# Mutations in a minibinder against a Streptomyces anti-anti-sigma factor

The target was an anti-anti-sigma factor from Streptomyces.

Target sequence: MSSSPRSPALLVHQYARNESWVVAAEGELDAETLAPLKQALEEAAAIREIVVFDASAVPFADSSTLNLLLQIHRRTTLRIAGAQPQLLRVLEITGADLALALFPNLTDACKAPAS

Starting binder sequence: SIFLVKQLEALFEEIISKFAKGEEGIDLDKLKKEFKDIVEKLFKASPDVAREAISGFFGGMIKFFLQKPEKVNDDYYKLFIGLVDIAVELFAQN

A model of the two together, with the target as the first chain:
């Protein structure tokens, strides 16, 4: 795993867990690194009614990331798993935590049924 | 601080009105400056009121984004991002 200053590449991968589709990112999220995550979330949202974003390995996310998450949420049911304190602070400041479905961990996000 | 909350609400209504009617040439820097000025004063007057008012402001912007996607363009995104950045910075200072 690499941080933004020494390796600009964001690691993004997708997989099925139970009946949920998970998109996971590792690294810092900003306008420069966001593109692979944007593509993965858009692809998942096009074919899944529920998408779980695993944010547990994301130590930093800026307002561009929040904007992306809101855009995806408009297109599908987006669940956010394991958001770290910095991302949680941005969500709380904006009240986006009331608009987005937040779960403390991936297990909780993947087991909750839609409703 | 009730006067400052009303100023922030008026700014919110101005922003939504401009985008809802498709106004061209919206001065984003002016709107960001107005937001910053109001929020700075609000934090000095009452941090709890400031947090609540700011959350309500962004809640309204998110609601507009979700309910009126055809009225949301690149300038709306740029404004939203800029306002969030201002708020995060001010929260860090307080």
């Amino acid at each position: 795993m690499s941080s933004s200053p020494r390796s600009p590449a964001l690691l993004v991968h997708q997989y099925a867990r139970n009946e949920s589709w998970v998109v996971a990112a590792e690294g810092e999220l900003d306008a420069e690194t966001l593109a692979p995550l944007k593509q993965a979330l858009e692809e998942a949202a096009a074919i899944r009614e529920i998408v779980v974003f695993d944010a547990s390995a994301v130590p930093f996310a800026d307002s561009s990331t929040l904007n992306l998450l809101l855009q995806i949420h408009r297109r599908t049911t987006l669940r956010i798993a394991g958001a770290q304190p910095q991302l949680l602070r941005v969500l709380e400041i904006t009240g986006a935590d009331l608009a987005l479905a937040l779960f403390p961990n991936l297990t909780d996000a993947c087991k909750a049924p839609a409703s | 601080s009730i006067f400052l909350v009303k100023q922030l609400e008026a700014l919110f209504e101005e922003i939504i009105s401009k985008f809802a009617k498709g106004e061209e040439g919206i001065d984003l820097d002016k709107l960001k400056k107005e937001f910053k000025d109001i929020v700075e004063k609000l934090f000095k007057a009452s941090p709890d009121v400031a947090r609540e008012a700011i959350s309500g402001f962004f809640g309204g912007m998110i609601k507009f984004f979700l309910q009126k996607p055809e009225k949301v363009n690149d300038d709306y995104y740029k404004l939203f991002i800029g306002l969030v950045d201002i708020a995060v910075e001010l929260f860090a200072q307080n």

All structures and binding outcomes were computed, not measured.

## Step 1: phenylalanine 65 to asparagine

Phe65, in binder helix 3, lay against the target's Leu70, Gln71 and Arg74. Relative to the starting template, the mutation did not appreciably alter the predicted association and was not kept. Asn65 only grazed Arg74, suggesting that the ring's packing had contributed little.

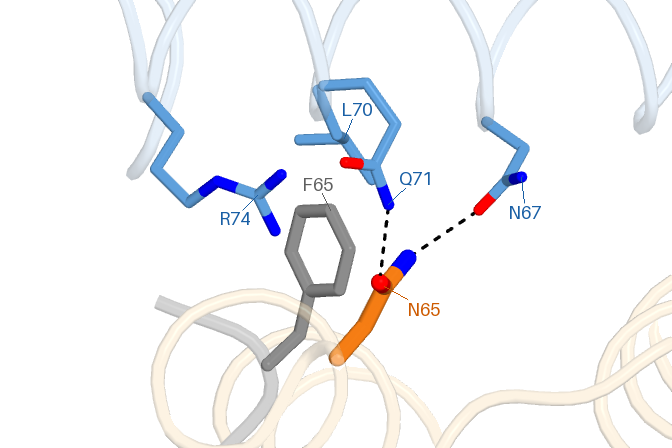
Phenylalanine 65 to asparagine, with the old side chain gray, the new one orange, and target Leu70, Gln71 and Arg74 blue. These views use one predicted model apiece and draw its polar contacts as dashes; some don't hold up in repeat predictions, and the text doesn't count them.

## Step 2: phenylalanine 65 to lysine, isoleucine 81 to valine

Phe65 was now mutated along with Ile81, which touched target Ser63 and Asn67 from binder helix 4. Predicted binding moved downward, and the template stood. The variant could not be placed reliably. Lysine may have repelled target Arg74, or the shorter valine may have loosened the packing.

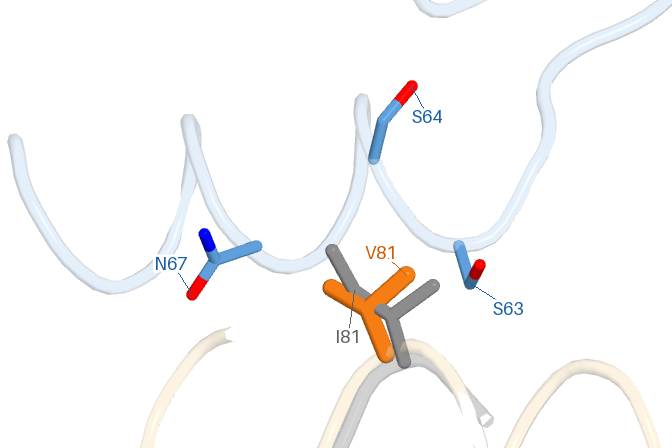
Isoleucine 81 to valine, beside target Ser63, Ser64 and Asn67.

## Step 3: leucine 66 to tyrosine

The binder's Leu66 rested on target Arg74. The tyrosine variant was classed as preserving predicted affinity and was set aside. Tyr66 touched target Leu70, His73 and Arg74 and hydrogen-bonded to the Leu70 backbone, added contacts that brought no evident benefit.

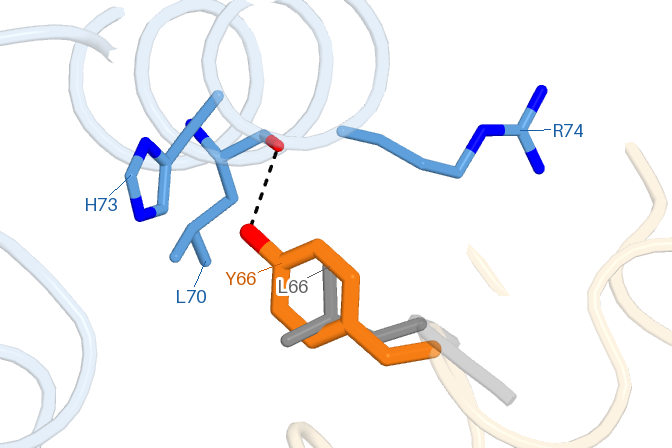
Leucine 66 to tyrosine, near target Leu70, His73 and Arg74.

## Step 4: phenylalanine 58 to serine, glycine 59 to tyrosine, isoleucine 62 to tryptophan

In binder helix 3, Phe58 met target Thr94, Gly59 brushed it, and Ile62 sat against target Leu70 and Ala96. The variant was predicted to bind more loosely and was dropped. No dependable arrangement emerged. Lost packing at 58 or crowding at 59 and 62 could have been responsible.

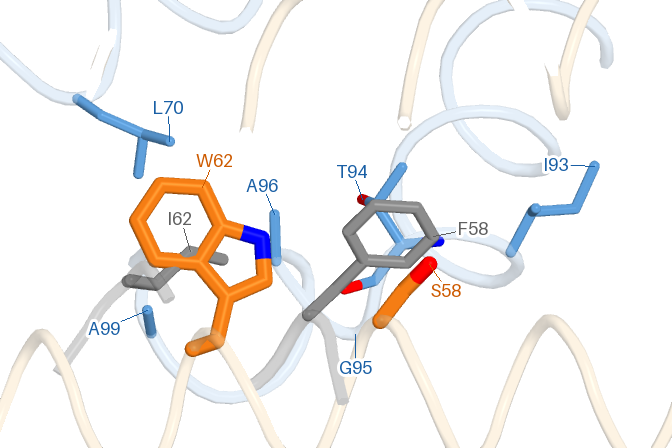
Isoleucine 62 to tryptophan and phenylalanine 58 to serine, with target Leu70, Thr94 and Ala96.

## Step 5: proline 69 to glycine, valine 88 to arginine

Pro69, in a binder loop, touched target Arg74, while Val88 in helix 4 just reached target Val90 and Ile93. The pair weakened the predicted association and was discarded. The modelled complex was uncertain, but a floppier loop or a bulky charge beside nonpolar residues were plausible costs.

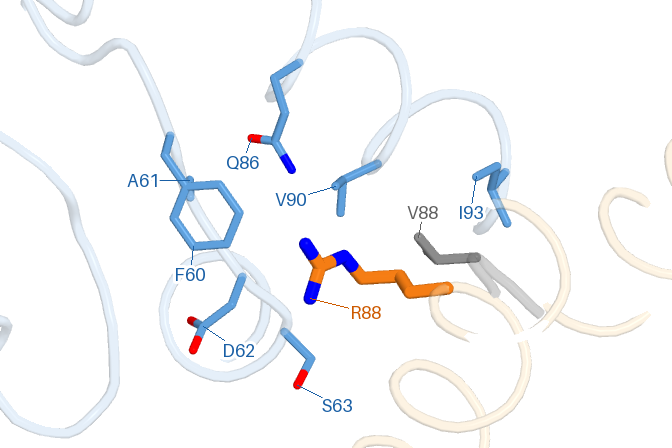
Valine 88 to arginine, near target Asp62, Val90 and Ile93.

## Step 6: tyrosine 77 to phenylalanine

Tyr77, in binder helix 4, leaned on target Gln71. Predicted binding showed no clear shift, and the template stayed. Phe77 touched target Asn67 and Gln71, so the hydroxyl seemed dispensable in this template.

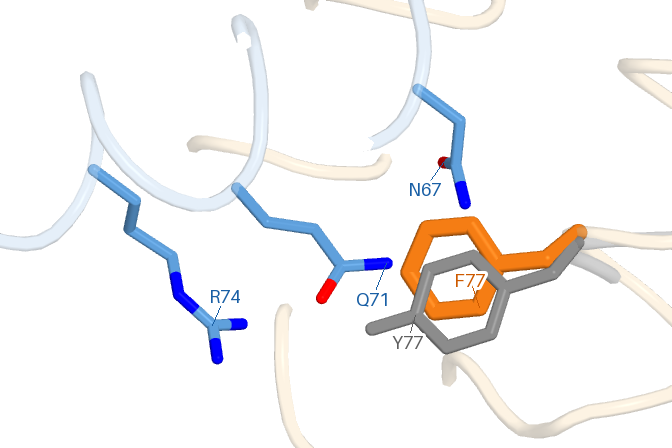
Tyrosine 77 to phenylalanine, with target Asn67, Gln71 and Arg74.

## Step 7: isoleucine 62 to threonine

Binder Ile62 covered target Leu70 and Ala96. The mutation was computed to be affinity-lowering and was rejected. Although no trustworthy pose resulted, this lone change suggested that a smaller, more polar side chain suited the nonpolar patch poorly.

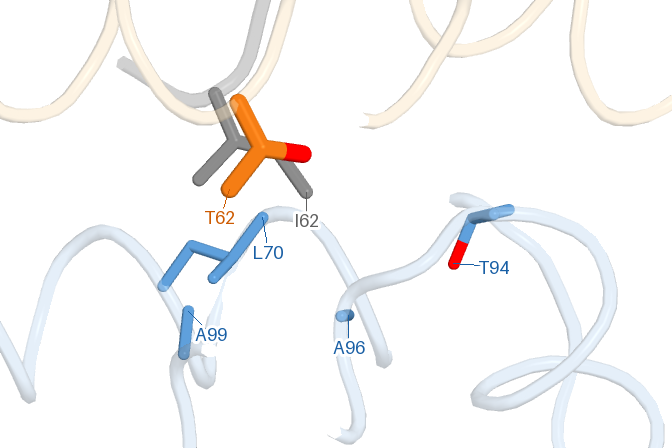
Isoleucine 62 to threonine, beside target Leu70, Thr94 and Ala96.

## Step 8: phenylalanine 65 to aspartate

An acid replaced the binder ring that lay on target Leu70, Gln71 and Arg74. The variant was expected to bind much like the template and was not adopted. Asp65 packed against Arg74 and formed a salt bridge with it, though asparagine had fared as well without one.

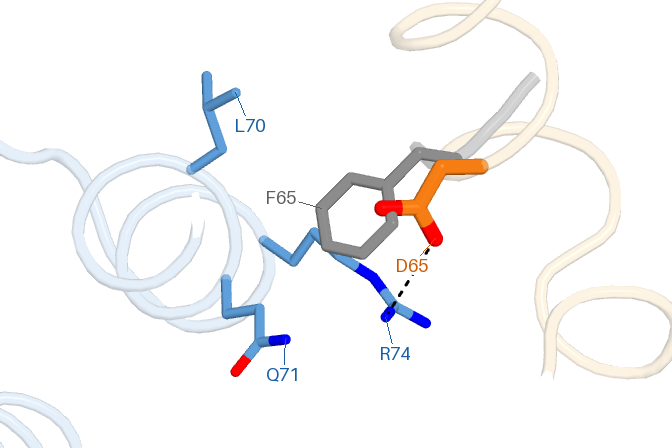
Phenylalanine 65 to aspartate, with target Leu70, Gln71 and Arg74.

## Step 9: serine 55 to arginine, phenylalanine 65 to asparagine, phenylalanine 91 to aspartate

Ser55, in binder helix 3, skimmed the target from Glu92 to Gly95. Phe65 had its original contacts, and Phe91 in helix 4 touched target Ile93. Together the mutations greatly strengthened the predicted association, and the variant became the template.

Arg55 hydrogen-bonded to the backbone of target Glu92 and formed a salt bridge with Asp97. Asn65 hydrogen-bonded to target Arg74, and Asp91 paired with target Arg89 while still touching Ile93. Elsewhere, binder Ile81 gained a backbone hydrogen bond to target Ser63, and binder Arg51 came near the like-charged Arg89. The new salt bridges probably helped, but this step could not apportion the credit.

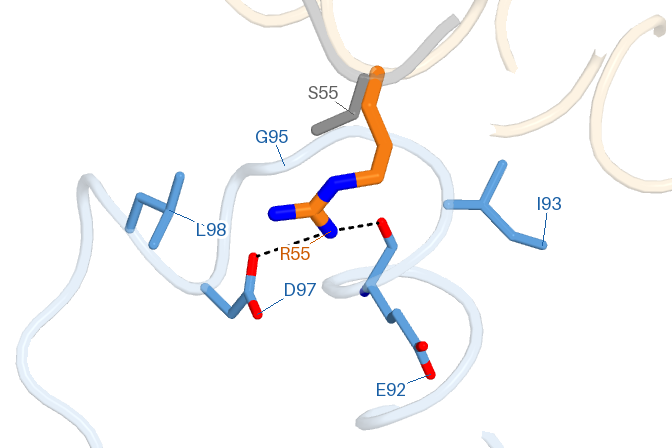
Serine 55 to arginine, near target Glu92, Gly95 and Asp97.

## Step 10: arginine 55 to leucine

Binder Arg55 engaged target Asp97 and the Glu92 backbone. With leucine, predicted binding fell sharply, so arginine stayed. Leu55 made only glancing contact, as serine had. The loss came even though binder Arg51 no longer approached target Arg89, pointing to Arg55's polar contacts as a major support.

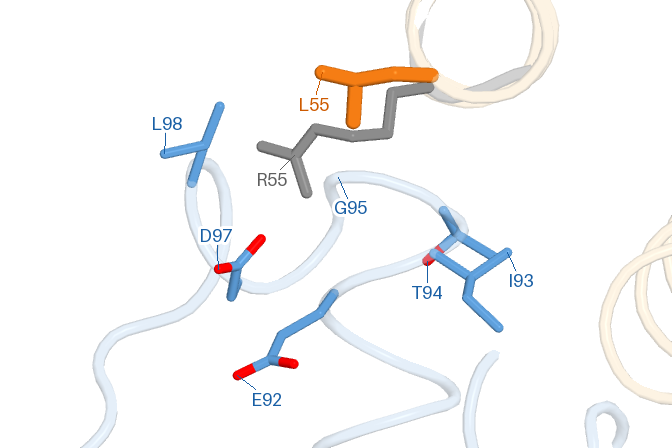
Arginine 55 to leucine, with target Glu92, Ile93 and Asp97.

## Step 11: arginine 51 to glutamine, phenylalanine 58 to leucine

In binder helix 3, Arg51 stood near target Arg89 and Phe58 rested on target Thr94. The variant was computed to be strongly affinity-enhancing and became the template.

Gln51 scarcely reached Arg89, and Leu58 still touched Thr94. Binder Gly59 gained a backbone-to-backbone hydrogen bond with Thr94, and Arg55 settled against target Gly95 and Leu98, although Ile81 lost its hydrogen bond. Relief of charge repulsion and a closer fit around the smaller leucine may both have contributed.

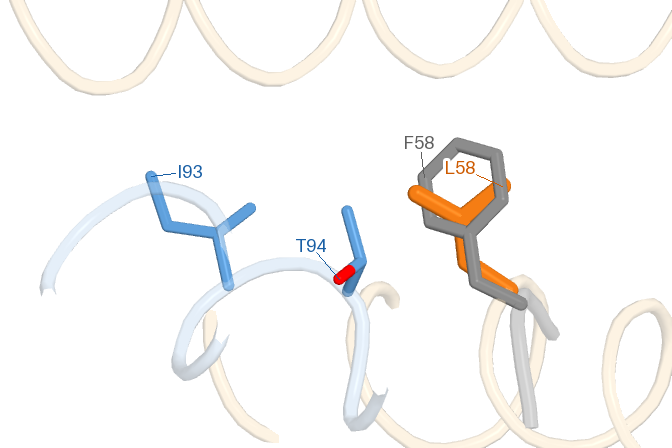
Phenylalanine 58 to leucine, beside target Ile93 and Thr94.

## Step 12: arginine 55 to tryptophan, proline 69 to glutamine, phenylalanine 80 to serine

Binder Arg55 held target Glu92 and Asp97, Pro69 now only brushed target Arg74, and Phe80 in helix 4 covered target Leu66 and Leu70. The variant was predicted to bind far more loosely and was dropped. Its placement was unreliable, but tryptophan could not supply the salt bridge, and serine presumably gave up the hydrophobic packing.

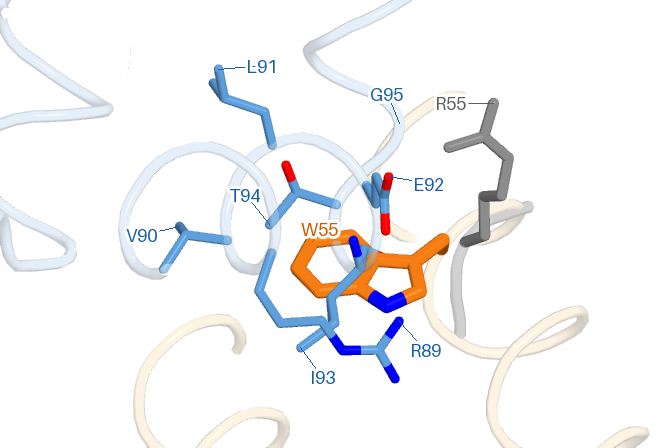
Arginine 55 to tryptophan, laid onto the template's pose near target Glu92, Ile93 and Gly95.

## Step 13: tyrosine 77 to phenylalanine, aspartate 85 to threonine

Binder Tyr77 by now touched target Asn67 and Gln71 and hydrogen-bonded to Arg74. Asp85, also in helix 4, hydrogen-bonded to target Ser63. The mutations weakened the predicted association and were not kept.

Phe77 retained only Gln71, whereas Thr85 preserved the bond to Ser63 and Ile81 regained its own. The tyrosine hydroxyl may have mattered more than in step 6, or losing the charge at 85 may have been costly.

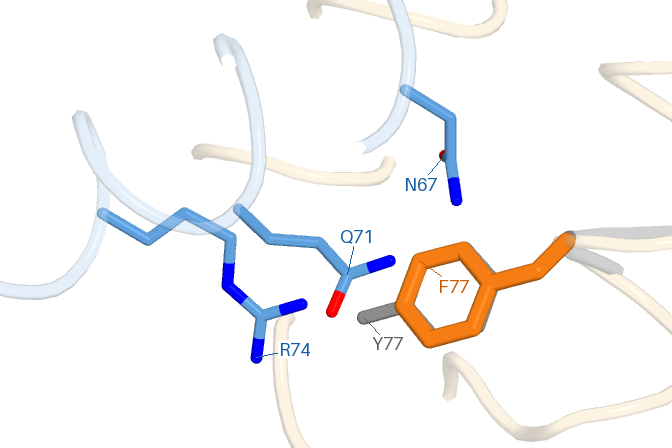
Tyrosine 77 to phenylalanine, near target Asn67, Gln71 and Arg74.

## Step 14: tyrosine 77 to aspartate

Binder Tyr77, with the same contacts, was next mutated alone. Predicted binding moved upward, and the variant became the template.

Asp77 touched target Asn67 and hydrogen-bonded to Gln71 instead of Arg74. Binder Leu66, Pro69 and Phe80 gained packing against target His73, Arg74 and Asn67, respectively. A short polar side chain probably let its neighbours approach more closely.

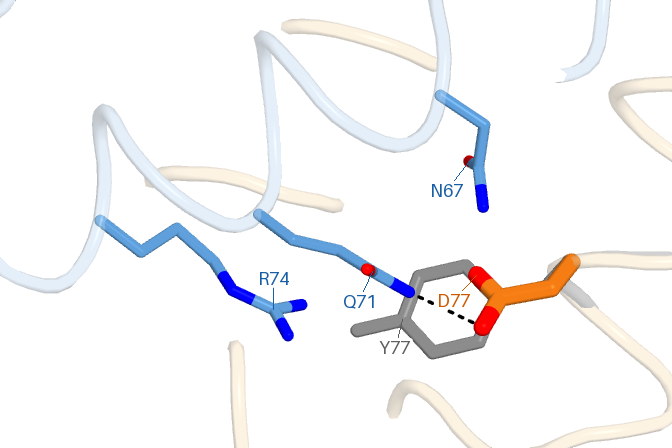
Tyrosine 77 to aspartate, with target Asn67, Gln71 and Arg74.

## Step 15: leucine 58 to phenylalanine, isoleucine 62 to serine, aspartate 85 to glutamate

Binder Leu58 and Ile62 shared target Thr94, Ile62 also covered target Leu70 and Ala96, and Asp85 bonded to target Ser63. The variant was computed to be strongly affinity-lowering and was rejected.

Phe58 still met Thr94, but Ser62 hardly reached Leu70, and binder Gly59 and Asn65 lost their hydrogen bonds. Glu85 kept the Ser63 bond but approached the target's like-charged Asp62. Lost packing, added bulk and repulsion were all possible causes.

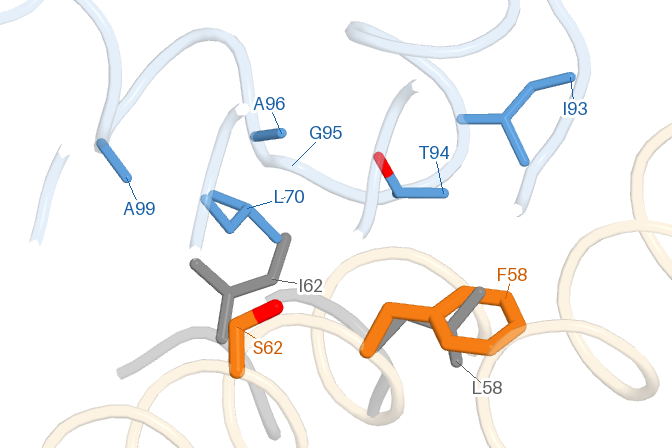
Isoleucine 62 to serine and leucine 58 to phenylalanine, near target Leu70, Thr94 and Ala96.

## Step 16: asparagine 65 to methionine

Binder Asn65 hydrogen-bonded to target Arg74. The methionine variant was predicted to bind much like the template, which was retained. Met65 traded that bond for packing on target Leu70, consistent with a tolerant position.

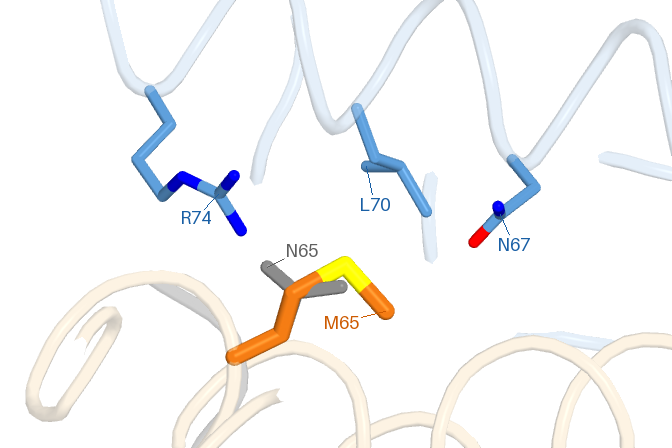
Asparagine 65 to methionine, beside target Asn67, Leu70 and Arg74.

## The resulting design

The best design was the template from step 14, predicted to bind far better than the start. It carried Gln51, Arg55, Leu58, Asn65, Asp77 and Asp91.

Final sequence: SIFLVKQLEALFEEIISKFAKGEEGIDLDKLKKEFKDIVEKLFKASPDVAQEAIRGFLGGMIKFNLQKPEKVNDDYDKLFIGLVDIAVELDAQN

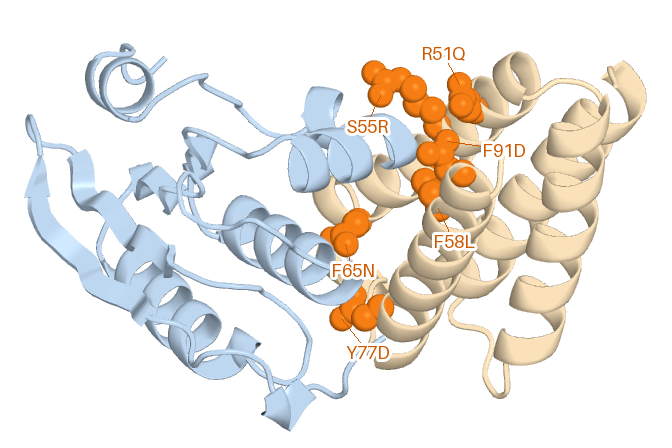
The final complex, with the target pale blue, the binder pale orange and side chains that differ from the start as orange spheres.

## What the target wanted from a binder

The predictions favored a nonpolar centre on binder helices 3 and 4, where Leu58, Ile62, Phe80, Ile81 and Val84 covered the target around Ser63, Leu66, Leu70, Thr94 and Ala96. Of these, only position 62 was tested alone. Binder Gly59 lay close enough to bond with the Thr94 backbone.

Around this centre they favored matched polar groups, most clearly arginine at 55 for target Asp97 and the Glu92 backbone, and aspartate at 77 for target Gln71. Aspartates at 85 and 91, facing target Ser63 and Arg89, and a neutral residue at 51 were supported only by combined mutations. Binder position 65 accepted varied chemistry, and 66 accepted tyrosine.

The clearest things to avoid were removing Arg55 and placing a small polar residue at 62. With less certainty, the predictions also disfavored added bulk at 58, 59 and 62, and like charges near target Asp62, Arg74 or Arg89.